# Substitutions in an antibody Fv against a molybdopterin synthase subunit

The target is the molybdopterin synthase sulfur carrier subunit from Bacillales.

Target sequence: MNKILFFAHLRDEVGEESVQLEVAGKTVAEVKAIVAEQYKVAKLDTAMTAINEEFAPNEEVIQDGDVIALIPPVSGG

Starting Fv, with heavy (HC) and light (LC) chains each numbered sequentially: VH: EVQLVESGGGLVQPGGSLRLSCAASEISLEDATLRWVRQAPGKGLEWVSDILGPSFAIYADSVKGRFSISRDNSKNTMYLQMSDLRAEDTAVYYCARLLRHGGLLDSVWGQGTTVTVSS VL: DIQMTQSPASLSASVGDRVTISCQASQDIDKYVNWYQHKPGRAPKLLIFDASKLQTGVPSRFSGSGSGTHFTLTISSLQPEDIATYYCLQFYDVFETFGGGTKVEIK

Predicted starting complex, target first:
């Protein structure tokens, strides 16, 4: 079981602060696709991902118990 | 009643440190986004920091590297550790709990604690 | 950072007047704006979220509209208790930013 945290406007798109999904063994890219389909969220493919507070690439594989944060791309200041 | 209460404000010299606390009663801080916002004298509101999950923290550029947000769910309390304080950090500091569930937004704020940075 | 330019900086109006406050974003932020009311000595209070959704317990004379780069908060009939400063907040970006505020007074 993995907790998925949503930052910024992604929380409003999903309608939840976080969700729990069984995604151990899936890649970050696969998790984004699952969340986008299940919660009808557009453009998650451009979101940054952190696993246990460290940024992770789309190819990284999720371990059981990992906390995953989905973060919209940061705009320049 | 549901409330957040900030504490730990006071007078501190430039370069000094303070820790602010935000204690919740009748509501859990767990699973919520927790926030600090400040208002300097004569100025508007300024977002300072958010913490999501156990420890995922985001900071405004003006405080990055000097402030550290944390939570202790067992004490139902959030903290803001402030270091290397400057005159421009003088403000009323508000804590907030934000929780989205079922498409709604629960929004609870404290009444603020005052930090004054002065020689 | 996304800049939020709020106007006017202050206004005076009579009880019963329709008041409109504007907020302009430096880029397209879709609907991701909240509106806050802040009275001196009080906690900030959420009025409107997601540009147009009225928060529970907020009087229906408050409404929000807009998308993209231009957003408005409207008070359809100003009441004495509405004396406050009003702020927009963008949360499109993780680095959230408030507008400069609009101080509303009764003349």
């Amino acid at each position: 079981m993995n907790k998925i945290l949503f930052f910024a406007h992604l929380r409003d798109e999903v309608g939840e602060e976080s969700v729990q999904l069984e995604v151990a063994g899936k890649t970050v890219a696969e998790v984004k696709a699952i969340v986008a389909e299940q919660y009808k969220v557009a453009k998650l493919d451009t979101a940054m991902t952190a696993i246990n507070e460290e940024f992770a690439p789309n190819e990284e594989v999720i371990q059981d118990g990992d906390v995953i944060a989905l973060i919209p791309p940061v705009s320049g200041g | 009643e549901v409330q957040l209460v900030e504490s730990g404000g006071g007078l501190v010299q430039p370069g000094g440190s303070l820790r602010l606390s935000c204690a919740a009663s009748e509501i859990s801080l767990e699973d919520a986004t927790l926030r600090w916002v400040r208002q300097a004298p004569g100025k508007g509101l300024e977002w300072v920091s958010d913490i999501l999950g156990p420890s995922f923290a985001i900071y405004a550029d003006s405080v990055k590297g000097r402030f550290s947000i944390s939570r202790d769910n067992s004490k139902n309390t959030m903290y803001l550790q402030m270091s290397d304080l400057r005159a421009e950090d003088t403000a009323v500091y508000y804590c907030a709990r934000l929780l989205r569930h079922g498409g709604l937004l629960d929004s609870v704020w404290g009444q603020g604690t005052t930090v004054t940075v002065s020689s | 950072d996304i800049q939020m330019t709020q106007s006017p900086a202050s206004l005076s109006a009579s009880v019963g007047d329709r008041v409109t406050i504007s907020c302009q974003a430096s880029q397209d932020i879709d609907k991701y704006v909240n509106w806050y009311q802040h009275k001196p000595g009080r906690a900030p209070k959420l009025l409107i979220f997601d540009a147009s959704k009225l928060q529970t317990g907020v009087p229906s004379r408050f409404s929000g509209s807009g998308s993209g780069t231009h957003f408005t908060l409207t008070i359809s009939s100003l009441q004495p208790e509405d004396i406050a400063t009003y702020y927009c907040l963008q949360f499109y970006d993780v680095f959230e930013t408030f507008g400069g505020g609009t101080k509303v007074e009764i003349k």

All structures and changes in binding described here are computed predictions, not measurements.

## 1. HC R100Y

In CDR-H3, HC R100 forms salt bridges with target D12 and E17 but lies near the like-charged target R11. What does tyrosine do here?

Prediction: The candidate ranks about level with the starting design, which remains the template. Tyrosine loses the salt bridges but keeps the backbone bonds to target E17. Relief of repulsion may offset the loss.

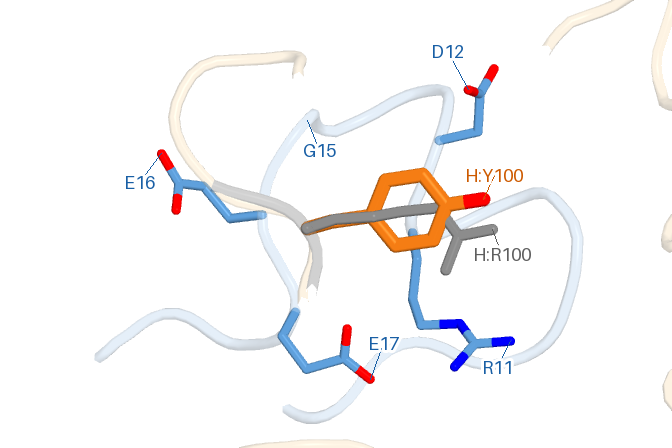
HC R100Y by target R11, D12 and E17, with the old side chain gray, the new orange and the target blue. Dashes in these pictures mark polar contacts in a single prediction; some don't hold up in repeat predictions, and the text doesn't count them.

## 2. LC F91Y

LC F91, in CDR-L3, rests against target H9 and D12 and shares a backbone hydrogen bond with H9. What follows from adding a hydroxyl?

Prediction: It ranks far worse and is dropped. No reliable binding arrangement emerges, so contacts cannot explain the result.

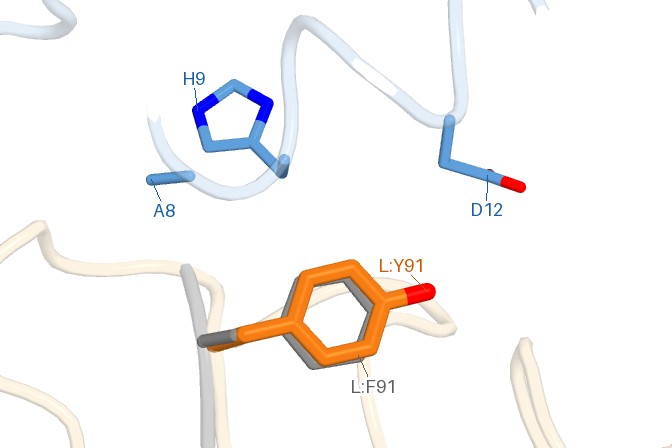
LC F91Y by target A8, H9 and D12.

## 3. HC D106S, LC F91N

HC D106, in CDR-H3, has no lasting target contact, while LC F91 lies against target H9 and D12. How do serine and asparagine compare?

Prediction: The pair ranks better and becomes the template. LC N91 keeps the backbone bond to target H9 and hydrogen-bonds to D12, whose carboxylate may prefer an amide to a ring. HC S106 makes no steady contact but could also contribute.

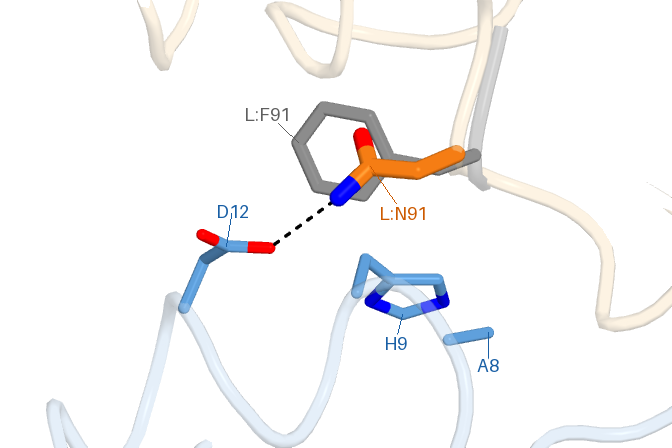
LC F91N by target A8, H9 and D12.

## 4. HC S55A, HC R100S, LC N91K

HC S55 (CDR-H2) hydrogen-bonds to target E53, HC R100 pairs with target D12 and E17, and LC N91 bonds to target D12. What if all three change?

Prediction: The candidate ranks far lower, and the template stands. Its placement is uncertain; removing several polar partners of target acids may be too costly.

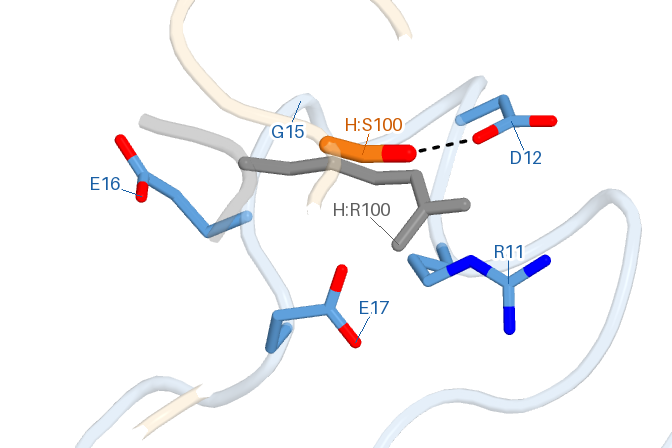
HC R100S by target R11, D12, E16 and E17.

## 5. HC G102R, LC N91Y

HC G102 (CDR-H3) binds target G15 and E16 through its backbone, and LC N91 bonds to target H9 and D12. How do larger residues fare?

Prediction: Together they are harmful and are not kept. HC R102 retains the backbone bonds without adding a salt bridge. LC Y91 trades the hydrogen bond to target D12 for packing, a plausible cost given candidate 2.

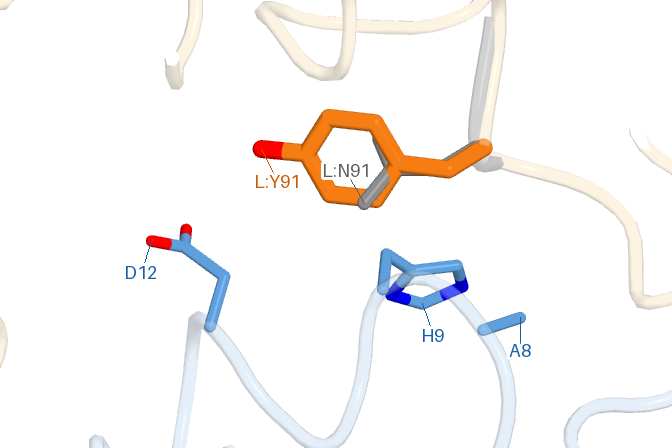
LC N91Y by target A8, H9 and D12.

## 6. HC L52A, HC L98M, LC Y32F

HC L52 (CDR-H2) touches target F7, and HC L98 (CDR-H3) grazes target E17. LC Y32 (CDR-L1) contacts target H9, D12 and E13, hydrogen-bonding to E13. What do these substitutions bring?

Prediction: This candidate ranks higher and is the new template. HC A52 still touches target F7, and LC F32 keeps H9 and E13, without the hydrogen bond. HC D50 gains a salt bridge to target R11, and LC N91 settles against target A8 and H9. The fit may improve, but no single substitution can be credited.

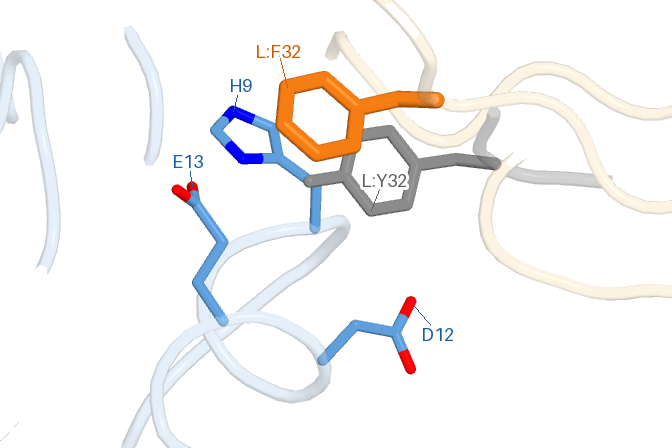
LC Y32F by target H9, D12 and E13.

## 7. LC F95T

LC F95, in CDR-L3, leans on target V74. What happens with threonine?

Prediction: The substitution is harmless but brings no gain, so the template stays. Contact with target V74 disappears, suggesting that it contributes little.

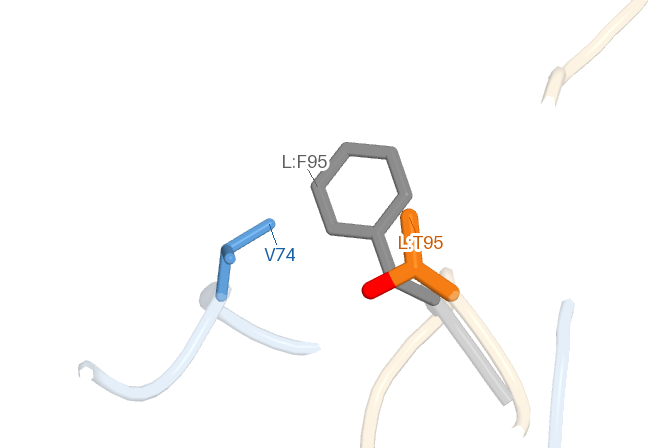
LC F95T by target V74.

## 8. HC D31T, HC G53K, HC G103A

HC D31 (CDR-H1) now only brushes target K3 and E17, HC G53 (CDR-H2) skims target L5, and HC G103 (CDR-H3) bonds to the target G15 backbone. How does this trio of substitutions rank?

Prediction: Far worse, with no dependable model of the complex, and it is discarded. The glycines may permit loop shapes that side chains hinder.

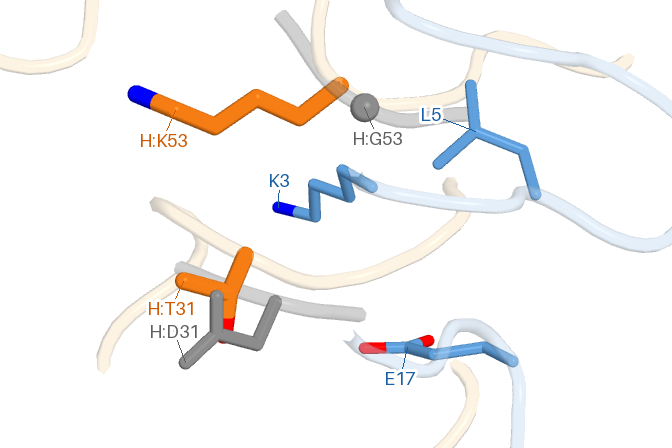
HC G53K and D31T by target K3, L5 and E17.

## 9. LC F32Y, LC F95G

LC F32 touches target H9 and E13, and LC F95 touches target V74. What do tyrosine and glycine change?

Prediction: The pair ranks below the template and is set aside. LC Y32 regains its bond to target E13, but LC N91 loses packing with target A8 and H9, and LC G95 leaves V74. Since threonine also gave up that contact harmlessly, glycine's flexibility or the restored hydroxyl seems a likelier cause.

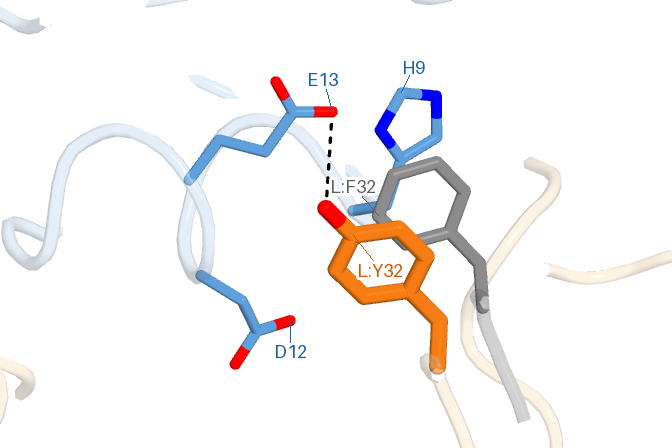
LC F32Y by target H9, D12 and E13.

## 10. HC S55A

The HC S55 hydroxyl bonds to target E53. What does removing only this group do?

Prediction: It is harmful, so serine stays. Alanine scarcely reaches target E53 and cannot donate a side-chain hydrogen bond, which probably explains the decline.

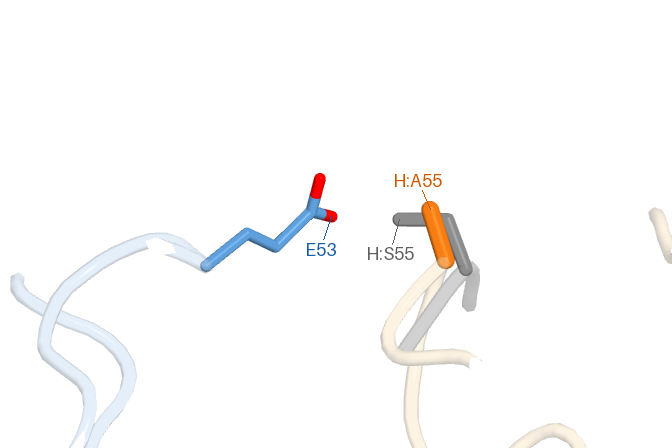
HC S55A by target E53.

## 11. HC H101Y

HC H101, in CDR-H3, hydrogen-bonds to target E16 and to the G15 backbone. How does a different ring perform?

Prediction: Tyrosine ranks far lower and is not adopted. It holds no steady target contact, and HC R100 loses packing with target R11 and D12. The smaller histidine may help seat the whole loop.

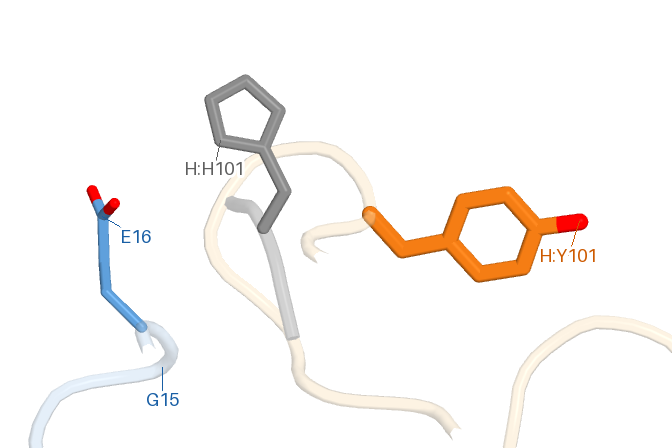
HC H101Y by target G15 and E16.

## 12. HC A52V, HC G53F, HC I58V

In CDR-H2, HC A52 and I58 touch target F7, while HC G53 skims target L5. What comes of reshaping this patch?

Prediction: The candidate ranks far worse, leaving the template unchanged. HC V52 keeps target F7, HC V58 loses it, and HC F53 only grazes target K3 and L5. The salt bridge from HC D50 to target R11 also goes, suggesting a shifted fit.

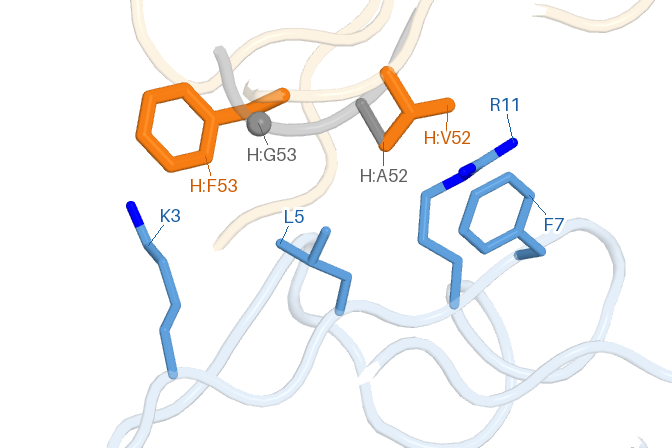
HC A52V and G53F by target K3, L5, F7 and R11.

## 13. HC R35N

HC R35, in CDR-H1, sits near target R11, another positive charge. What is the effect of a neutral amide?

Prediction: The substitution is very harmful, and arginine stays. HC N35 has no lasting target contact, and HC R100 loses packing with target R11 and E16. Despite the apparent repulsion, arginine may organize the surrounding loops.

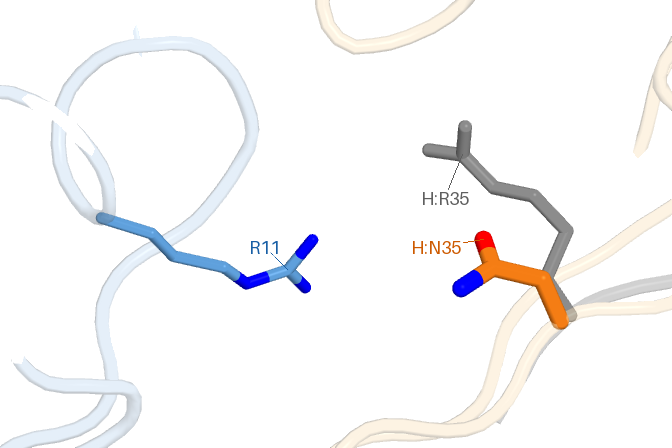
HC R35N by target R11.

## 14. LC F32Y, LC N91S, LC Y92F

LC F32, N91 and Y92 (CDR-L3) all meet target H9; F32 also touches target E13, and N91 target A8 and D12. How does altering this cluster turn out?

Prediction: It ranks worse and is not carried forward. LC S91 keeps the hydrogen bonds but loses packing, LC Y32 trades target E13 for D12, and LC F92 touches target H9 without its backbone bond. HC D50 also releases target R11. Any of these changes might matter.

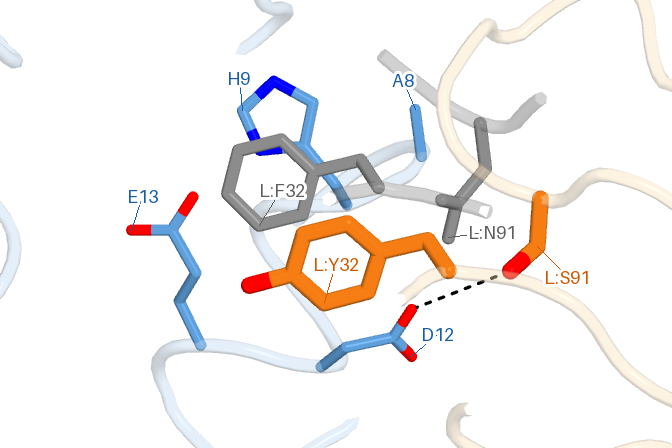
LC N91S and F32Y by target A8, H9, D12 and E13.

## 15. HC P54E

HC P54, in CDR-H2, has no steady target contact. What does glutamate do there?

Prediction: It is helpful, and the candidate becomes the template. HC E54 has no steady contact either. HC D31 regains a salt bridge with target K3, but does so in several lower-ranked candidates too, so contacts leave the gain unexplained.

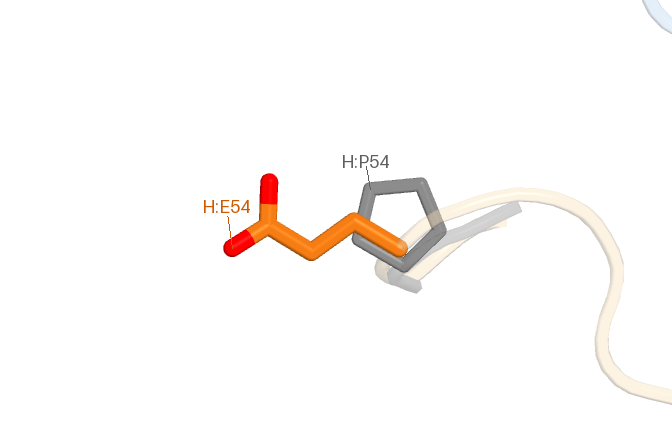
HC P54E, with no target residue close enough to draw.

## 16. HC F56W, HC L99F, LC Y92K

HC F56 (CDR-H2) nestles among target L5, F7, A50, E53, A69 and I71. HC L99 (CDR-H3) brushes target E17, and the LC Y92 backbone bonds to target H9. How do these replacements compare?

Prediction: They rank far lower, and the template holds. HC F99 rests on target E17 and LC K92 keeps the backbone bond, but HC W56 loses target L5 and A69. Tryptophan may be too bulky, though it is not tested alone.

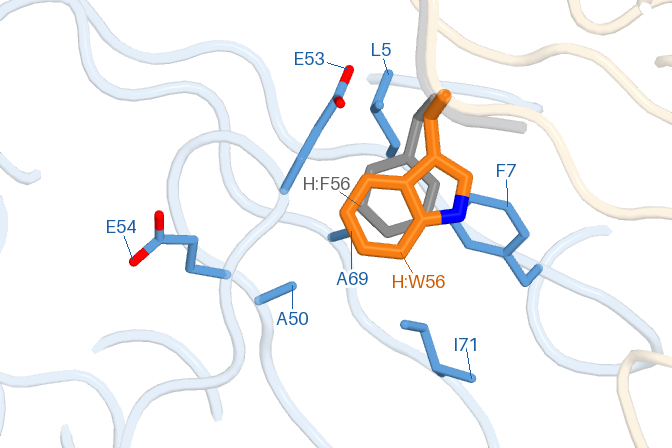
HC F56W by target L5, F7, A50, E53, A69 and I71.

## 17. HC A32R, LC F32T

HC A32 (CDR-H1) lightly touches target E17, and LC F32 lies against target H9 and E13. What do arginine and threonine offer?

Prediction: The pair is very harmful and is dropped. HC R32 forms no salt bridge, and HC R100 loses its packing and backbone bond with target E17. LC T32 loses target E13. Crowding on one side or lost aromatic surface on the other could be responsible.

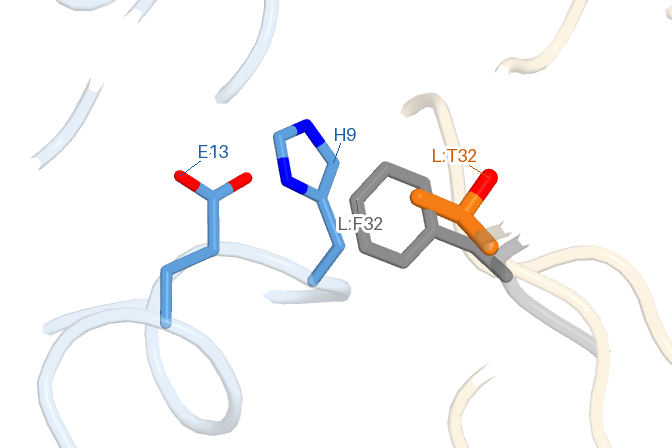
LC F32T by target H9 and E13.

## What this target wants

Candidate 15 is the best overall and ranks far above the start. It carries HC L52A, P54E, L98M and D106S, with LC Y32F and F91N.

Final sequence: VH: EVQLVESGGGLVQPGGSLRLSCAASEISLEDATLRWVRQAPGKGLEWVSDIAGESFAIYADSVKGRFSISRDNSKNTMYLQMSDLRAEDTAVYYCARMLRHGGLLSSVWGQGTTVTVSS VL: DIQMTQSPASLSASVGDRVTISCQASQDIDKFVNWYQHKPGRAPKLLIFDASKLQTGVPSRFSGSGSGTHFTLTISSLQPEDIATYYCLQNYDVFETFGGGTKVEIK

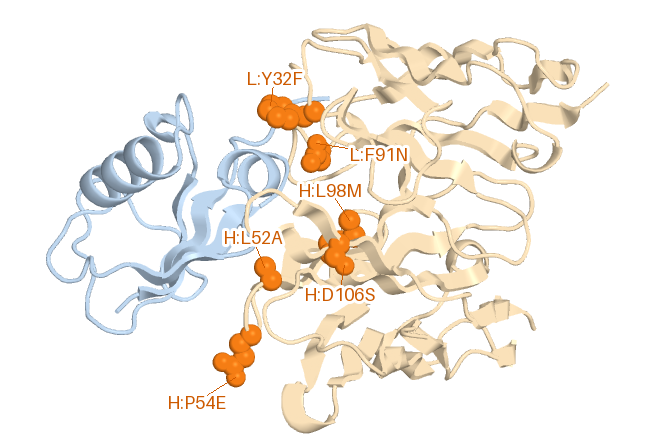
The final complex, target pale blue and binder pale orange, with substituted side chains as orange spheres.

The predictions favor hydrophobic cover around target F7 and I71 from HC F56 and I58, with a small residue at HC 52. Target acids suit hydrogen-bond donors: HC S55 for E53, HC H101 for E16 and LC N91 for D12. The preferred design also sets LC F32 against target H9, pairs HC D50 with target R11, and runs the CDR-H3 backbone along target G15 to E17.

HC 100 tolerates tyrosine, LC 95 tolerates threonine, and HC 54 does better with glutamate than proline. The models disfavor tyrosine at LC 91 or HC 101, alanine at HC 55, and asparagine in place of HC R35. With less certainty, since these changes come only in combinations, they also argue against enlarging HC F56 or replacing the glycines at HC 53, 102 and 103.